# Fitting a minibinder to a bacterial XRE family regulator

The binder covers a surface made of helices, loops and the tail of the chain on its target, a bacterial XRE family transcriptional regulator. Here hydrophobic side chains lie among lysines, an arginine and stretches of exposed backbone. The 83-residue minibinder meets them with its first and second helices.

Target sequence: MWGLGKKRTKLGKFLDKHGRTQQELAKAAGVNKETVSKACSDPDYSPTVKTLSKLMKALRKLDSNVKAEDFFDI

Starting binder: GIEGMTLAQVREEMIDALTFIELTQSIFELTRNARLAERRNGPGEGAAETRARYRYYDREAKVEAPKAKARYRRLKAKHKLMQ

Predicted structure:
């Protein structure tokens, strides 16, 4: 059983680069862990605009230059 | 409501609203650019999936952007009164 650190998505790779867990992102963004897990493992996952906004606010604390299209097909 | 918020809470809520508004503006721009590119160059590989994604995000952003802008205006007005 492999851990969540072996992500296939751009978001999963970004968290690995910054040494952050999915749980840490979920807490920082105010979204449930299952949503972050899906975003890190399912390349076809499409968050709502509200969920995407929460994620982007948290991710910009790690790198202020990231945009939603860096992680999701929008 | 916003009546009972501290100054710090108002500022945090303003950042949240601005982040959301900026995201909706990015969605509108990306959708517009994709439509123009398709008209100019014809549909590319996976065009139907691309259009479905644009429609999904564009529809939600159109509904939610006015709400976020109205909330931002209320927060900004409260912020001004608290200073």
């Amino acid at each position: 059983m492999w851990g969540l650190g072996k992500k296939r998505t751009k978001l999963g790779k970004f968290l690995d680069k910054h040494g952050r867990t999915q749980q840490e992102l979920a807490k920082a963004a105010g979204v449930n862990k299952e949503t972050v897990s899906k975003a890190c493992s399912d390349p076809d996952y499409s968050p709502t605009v509200k969920t995407l906004s929460k994620l982007m606010k948290a991710l910009r604390k790690l790198d202020s230059n990231v945009k939603a299209e860096d992680f999701f097909d929008i | 409501g916003i009546e009972g918020m501290t100054l710090a809470q108002v500022r945090e809520e303003m950042i949240d609203a601005l982040t959301f508004i900026e995201l909706t503006q990015s969605i509108f721009e990306l959708t517009r650019n994709a439509r123009l590119a398709e008209r100019r160059n014809g549909p590319g590989e996976g065009a139907a999936e691309t259009r479905a994604r644009y429609r999904y995000y564009d529809r939600e952003a159109k509904v939610e952007a006015p709400k976020a802008k109205a909330r931002y205006r209320r927060l900004k007005a409260k912020h001004k009164l608290m200073q």

All structures and all shifts in binding described here come from computation, with no measurement behind them. Each mutant is compared with the parent sequence, the best design up to that point.

## The target's basic helix and neighbouring loop

What happens with D16W in the binder's first helix and A61R in its second?

Prediction: The modelled interaction gets much weaker. In the parent, binder D16 forms a salt bridge with target K57, and binder A61 grazes target V49. Losing the acid and adding bulky side chains may spoil the fit, but the mutant has no reliable pose to show how.

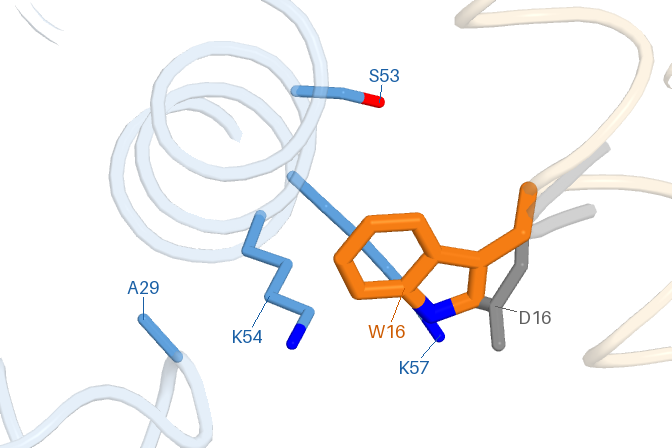
D16W, overlaid on the parent's pose near target S53, K54 and K57, with the old side chain gray, the new one orange and target residues blue. Each close-up shows one of several predicted models, with close polar atoms joined by dashes; only those that persist from model to model count as bonds in the text.

How does the first helix respond to E12W with D16E?

Prediction: The computed interaction weakens. Both original acids pair with target K57. Glutamate preserves the charge at binder position 16, whereas tryptophan removes it at 12. The mutant cannot be placed with confidence, and neither substitution can be blamed alone.

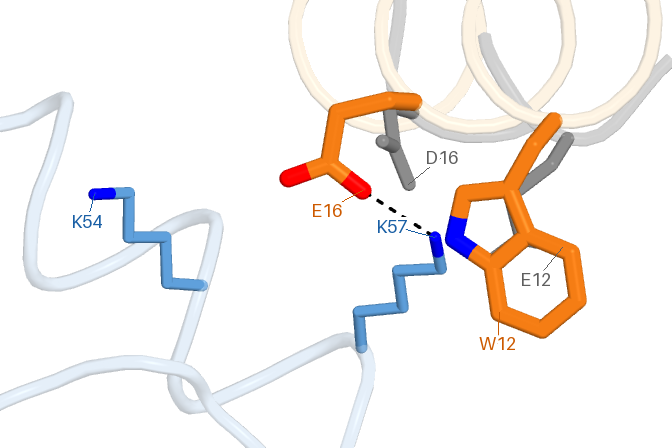
D16E and E12W beside target K54 and K57.

What do R53H and Y56E do on the second helix?

Prediction: They weaken the modelled interaction. Binder H53 keeps the arginine's hydrogen bond to the backbone of target D73, while binder E56 gives up the tyrosine's light contact with target S46, P47 and T48. Binder Y54 gains packing on target I74, so the contacts offer no clear explanation.

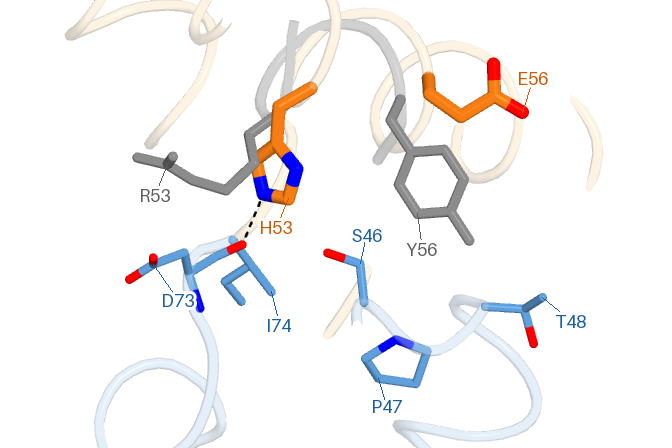
R53H and Y56E with target S46, P47, T48, D73 and I74.

What follows from Y57V alone?

Prediction: Weaker binding is expected. Binder Y57 rests against target V49 and I74 and hydrogen-bonds to the backbone of target P47. Valine is hydrophobic too, but probably too short to span this patch, and the mutant finds no dependable pose.

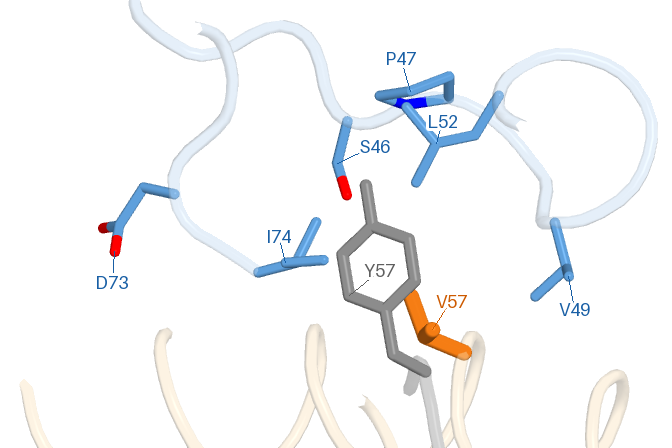
Y57V facing target P47, V49, L52 and I74.

What if T19Y, Y57H, E60T and A61T come together?

Prediction: The modelled interaction becomes far weaker, with no trustworthy placement. In the parent, binder T19 lies against target K57, while binder Y57, E60 and, loosely, A61 gather around target V49. E60 also hydrogen-bonds to that valine's backbone. Shorter side chains at binder positions 57 and 60 may undo this cluster, though the effects cannot be separated.

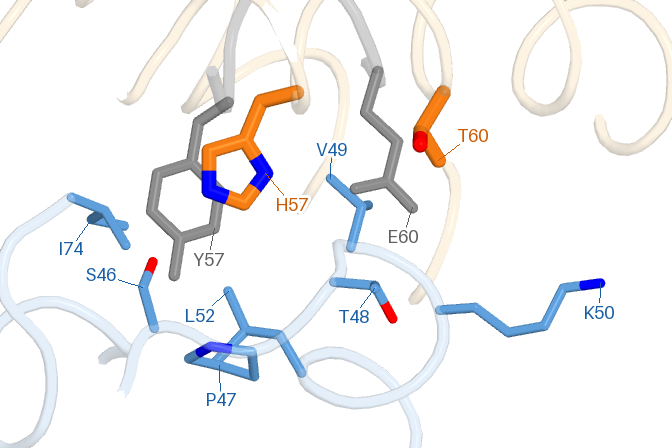
Y57H and E60T near target P47, T48, V49 and I74.

What is the effect of Y56R on the second helix?

Prediction: The modelled interaction gets much stronger. Where tyrosine only brushed the target loop, binder R56 hydrogen-bonds to target S46 and to the backbone of S46 and P47. Binder Y57 also gains a bond to S46. Arginine's reach and hydrogen-bond donors seem to suit this exposed loop, even though binder E12 and E22 lose their salt bridges. This mutant becomes the parent sequence.

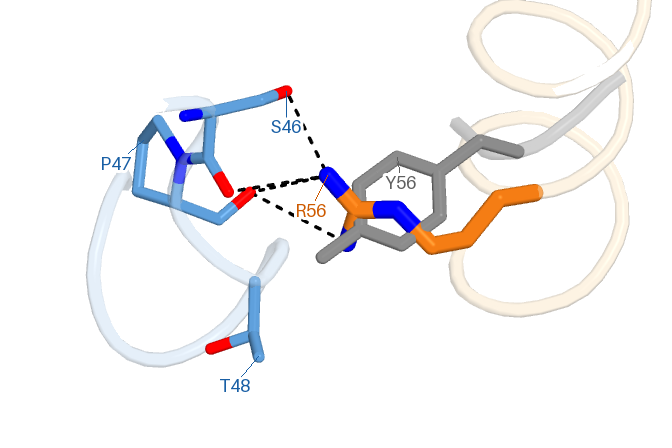
Y56R alongside target S46, P47 and T48.

## The target's tail and hydrophobic patch

How does the binder fare with F20Y, L30R, E60Q and E64Q?

Prediction: Its computed interaction is much weaker. Binder Y20 still packs on target V49 and S53, and binder R30 gains a salt bridge with target D73. Binder Q60 keeps the backbone bond to target V49 but leaves T48, and binder Q64 lets go of target K50. Binder R56 also loses its bonds to the loop, a plausible cost away from the substituted positions.

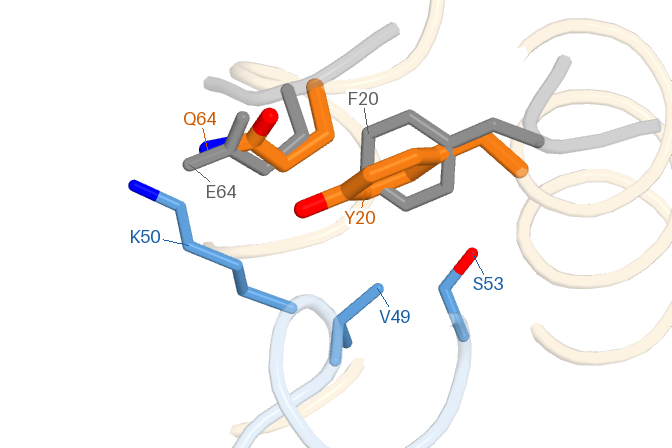
F20Y and E64Q near target V49, K50 and S53.

What comes of combining D16A, E22D, L30I and Y54H?

Prediction: The modelled interaction strengthens. Binder D22 gains a salt bridge with target R60, and binder H54 hydrogen-bonds to the backbone of target I74, which the tyrosine scarcely reached. Binder I30 packs on target E69 and I74 as leucine did. Binder A16 gives up a salt bridge but still touches target K57, while binder E12 pairs with target K57 and K61. The new polar contacts may explain the gain, and all four substitutions are carried forward.

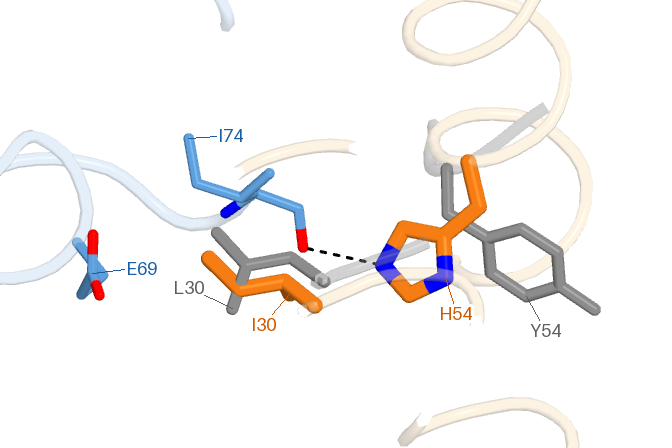
L30I and Y54H beside target E69 and I74.

What does L23Q do in the middle of the first helix?

Prediction: It makes the modelled interaction far weaker. Binder L23 nestles against target V49, L52 and S53, whereas glutamine retains only L52. The two side chains are similar in size, so the likely problem is burying a polar amide in largely hydrophobic surroundings.

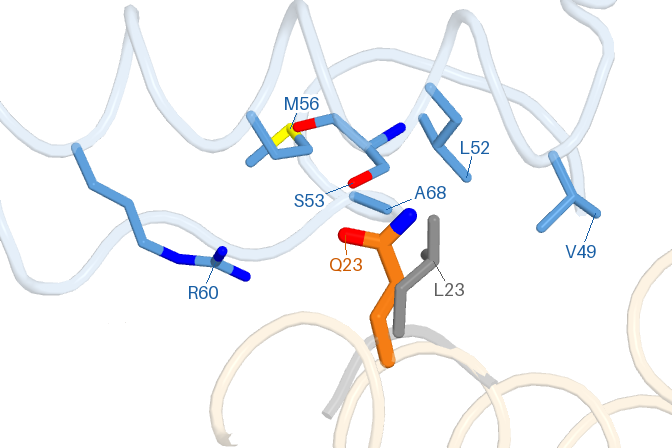
L23Q among target V49, L52, S53 and M56.

And what of E12D, I15Q, I27V and Y57S together?

Prediction: Computed binding weakens sharply, and no convincing pose emerges. In the parent, binder E12 and I15 engage target K57, while binder I27 and Y57 cover target V49. Every substitution shortens a side chain or makes it more polar. Losing the ring may matter, as Y57V suggests, but it is not isolated here.

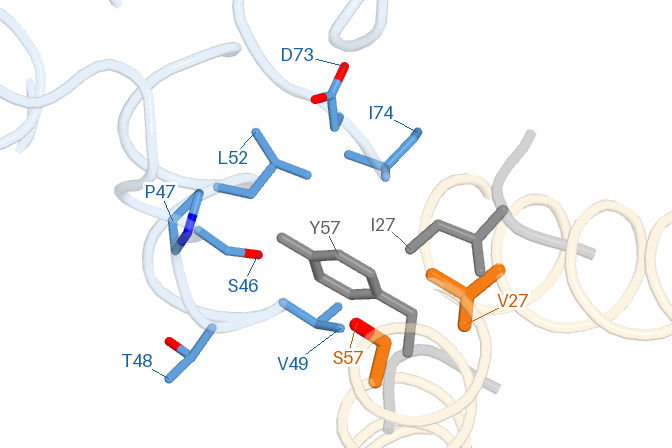
Y57S and I27V with target P47, V49, L52 and I74.

Where do F20M and Y57F take the design?

Prediction: The modelled interaction gets stronger, and both substitutions enter the parent sequence. Binder M20 keeps the contacts with target V49 and S53 but leaves K50. Binder F57 still packs on target V49 and I74, without tyrosine's hydrogen bonds to the loop. The ring therefore appears to matter more than the hydroxyl, although these contacts do not explain the gain.

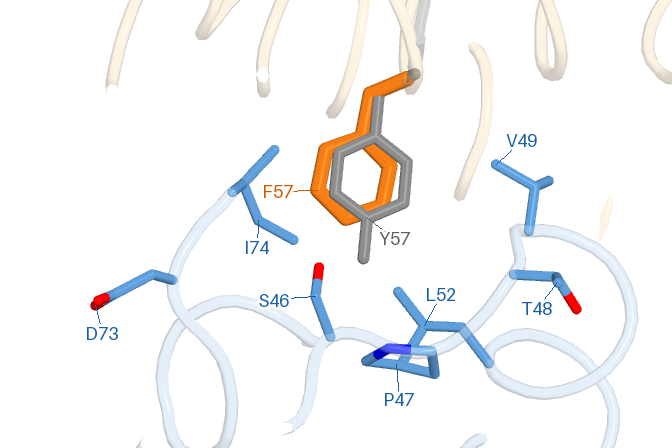
Y57F near target S46, P47, V49 and I74.

## The edges of the interface

What happens when T19Q is paired with H54T?

Prediction: A weaker interaction is computed. Binder Q19 stays on target K57 but loses M56, and binder T54 lacks histidine's hydrogen bond to the backbone of target I74, perhaps for want of reach. The salt bridge from binder D22 to target R60 also disappears. Either substitution could be responsible.

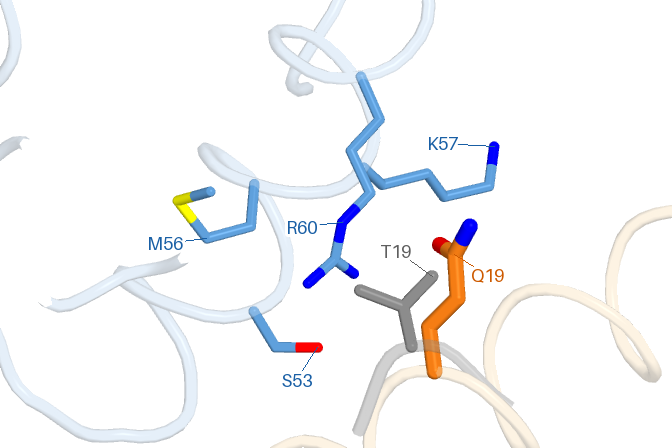
T19Q beside target S53, M56, K57 and R60.

How do E12D, F57Y, A61I and E64V compare with the parent?

Prediction: The modelled interaction stays about the same. Binder Y57 regains its hydrogen bonds to the loop, and binder I61 settles against target V49. Meanwhile, binder D12 keeps target K57 but loses K61, and binder V64 keeps target K50 but loses V49. Gains and losses may cancel, or each may be small. The parent sequence is retained.

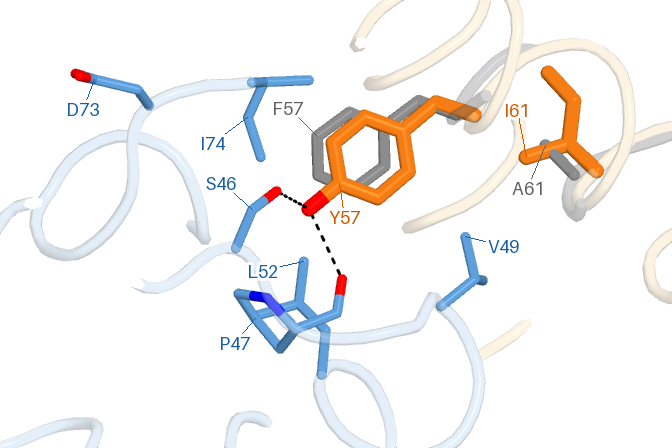
F57Y and A61I with target S46, P47, V49 and I74.

What results from E12K, I30W, R53F and E64N?

Prediction: Expected binding is much weaker, and the pose is uncertain. E12K puts a positive charge where an acid paired with target K57 and K61. R53F removes a side chain that hydrogen-bonds to the backbone of target I74, and I30W adds bulk beside that same residue. E64N shortens a side chain lying on target V49 and K50. Any of these could contribute.

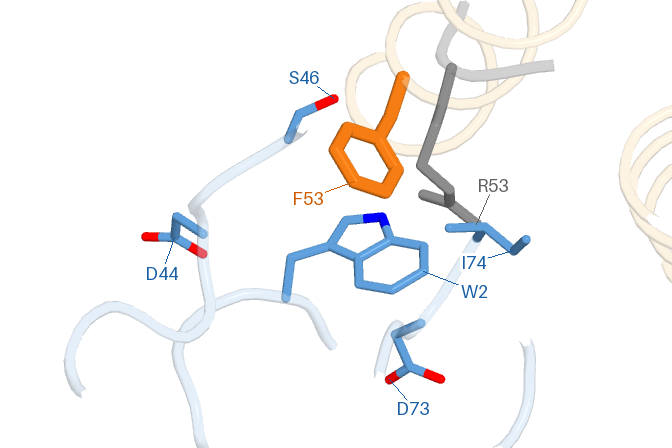
R53F near target S46, D73 and I74.

## Around target V49 and along its helix

What does the single substitution E60F do to the binder?

Prediction: The modelled interaction weakens greatly. Binder E60 lies against target T48 and V49 and hydrogen-bonds to the V49 backbone. Phenylalanine packs on target V49 and S53 but cannot make that bond, and binder M20 loses its own contact with V49. Backbone amides at the start of a helix often need an acceptor, which may be why glutamate suits this spot.

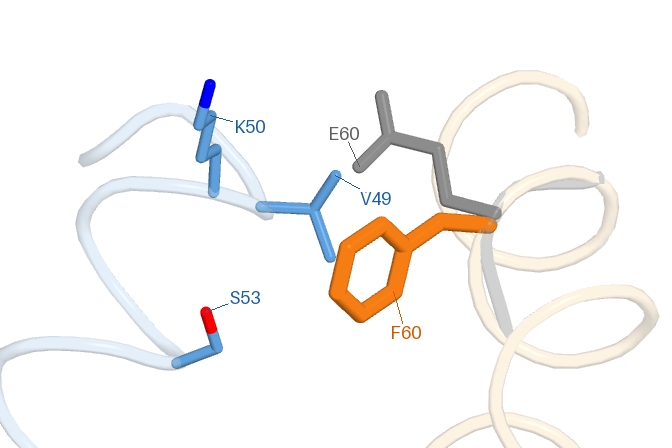
E60F by target V49, K50 and S53, with the old binder overlaid on the new pose.

What if the binder takes E12Q, L23M, F57G and A61S?

Prediction: The computed interaction is far weaker, leaving no credible pose. E12Q removes the charge that pairs with target K57 and K61, and F57G strips away the ring covering target V49 and I74. L23M alters the side chain on target L52 and S53, while A61S changes a marginal contact. The result fits a need for the ring without singling it out.

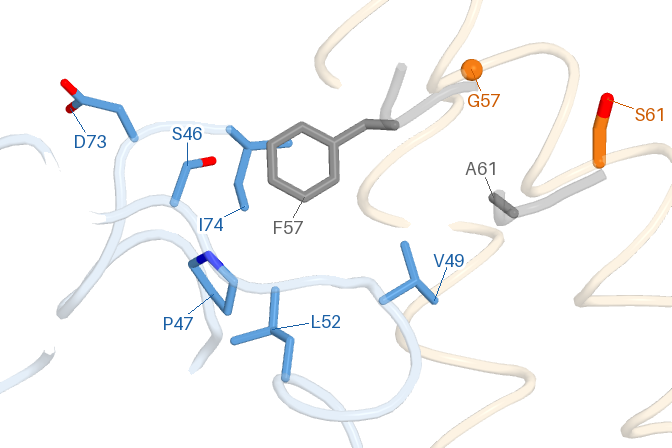
F57G and A61S overlaid on the parent's pose, near target P47, V49, L52 and I74.

How does a mutant with I30F, R56M, F57Y and E64T behave?

Prediction: Its modelled interaction gets weaker. Binder M56 cannot reproduce arginine's hydrogen bonds to target S46 and P47. Binder T64 loses steady contact with the target, and binder F30 keeps target I74 but not E69. Binder Y57 bonds to the backbone of target P47, apparently too little to compensate.

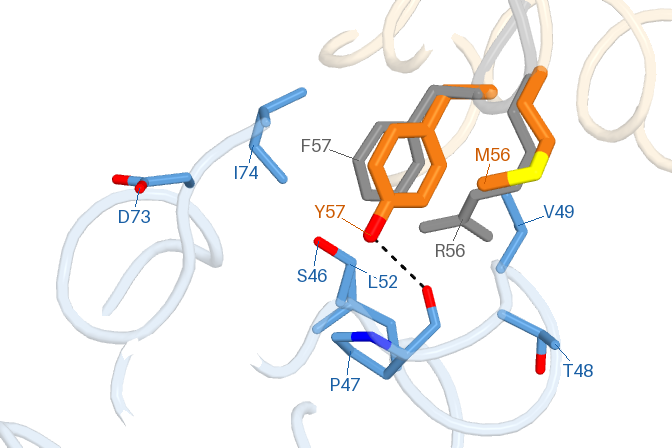
F57Y and R56M alongside target S46, P47, T48 and V49.

What changes when F57Y comes with E45K, in a binder loop?

Prediction: Computed binding is essentially unchanged, and the parent sequence stays. Neither residue at binder position 45 makes lasting contact with the target. Binder Y57 keeps the ring's packing and adds hydrogen bonds to target S46 and P47, with no evident benefit. This hints that the earlier gain from F20M with Y57F owes more to methionine, though F20M is not tested alone.

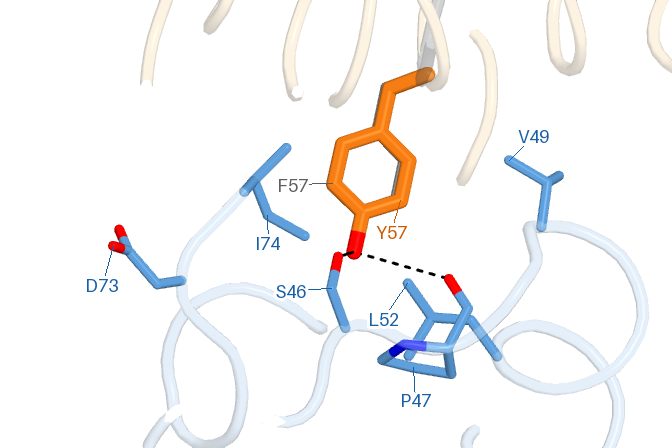
F57Y facing target S46, P47, V49 and I74.

What does T19V do on the first helix?

Prediction: The modelled interaction holds about level, and the substitution is not carried forward. Valine resembles threonine in shape, keeping the packing on target M56 and K57 and adding S53, while binder M20 loses its backbone hydrogen bond to that serine. The threonine hydroxyl seems dispensable.

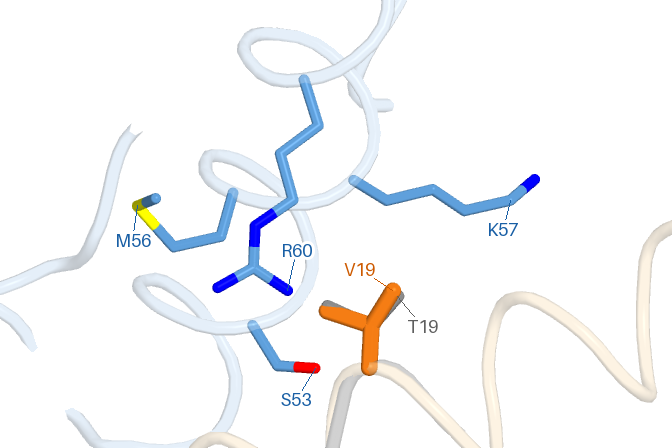
T19V beside target S53, M56, K57 and R60.

## The interface as a whole

The best design is the mutant that introduces F20M and Y57F, which also inherits Y56R, D16A, E22D, L30I and Y54H. Its predicted interaction is much stronger than the starting binder's, and its interface is modelled with confidence.

Final binder: GIEGMTLAQVREEMIAALTMIDLTQSIFEITRNARLAERRNGPGEGAAETRARHRRFDREAKVEAPKAKARYRRLKAKHKLMQ

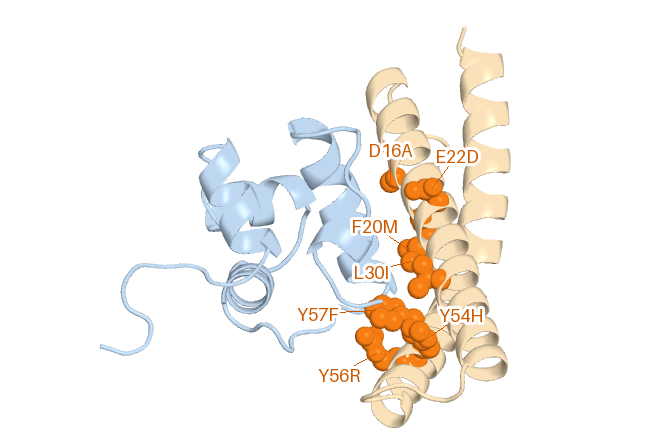
The whole final complex, with the target pale blue, the binder pale orange and side chains that differ from the start as orange spheres.

The predictions favor a hydrophobic centre over target V49, L52 and I74, with leucine at binder position 23 and phenylalanine or tyrosine at 57. Binder M20, I27 and I30 extend this packing, and either threonine or valine serves at 19.

Beside that centre, they favor side chains that hydrogen-bond to exposed target backbone. The clearest cases are arginine at binder position 56, for the loop at target S46 and P47, and glutamate at binder position 60, for target V49. Binder R53 and H54 hold the target's tail, and acids at binder positions 12 and 22 meet target K57, K61 and R60, although support for these comes only from combined substitutions.

The predictions argue against a polar amide at binder position 23, a small side chain at 57, or a hydrophobic ring at 60. They favor covering the target's hydrophobic patch while keeping polar partners for the backbone around it.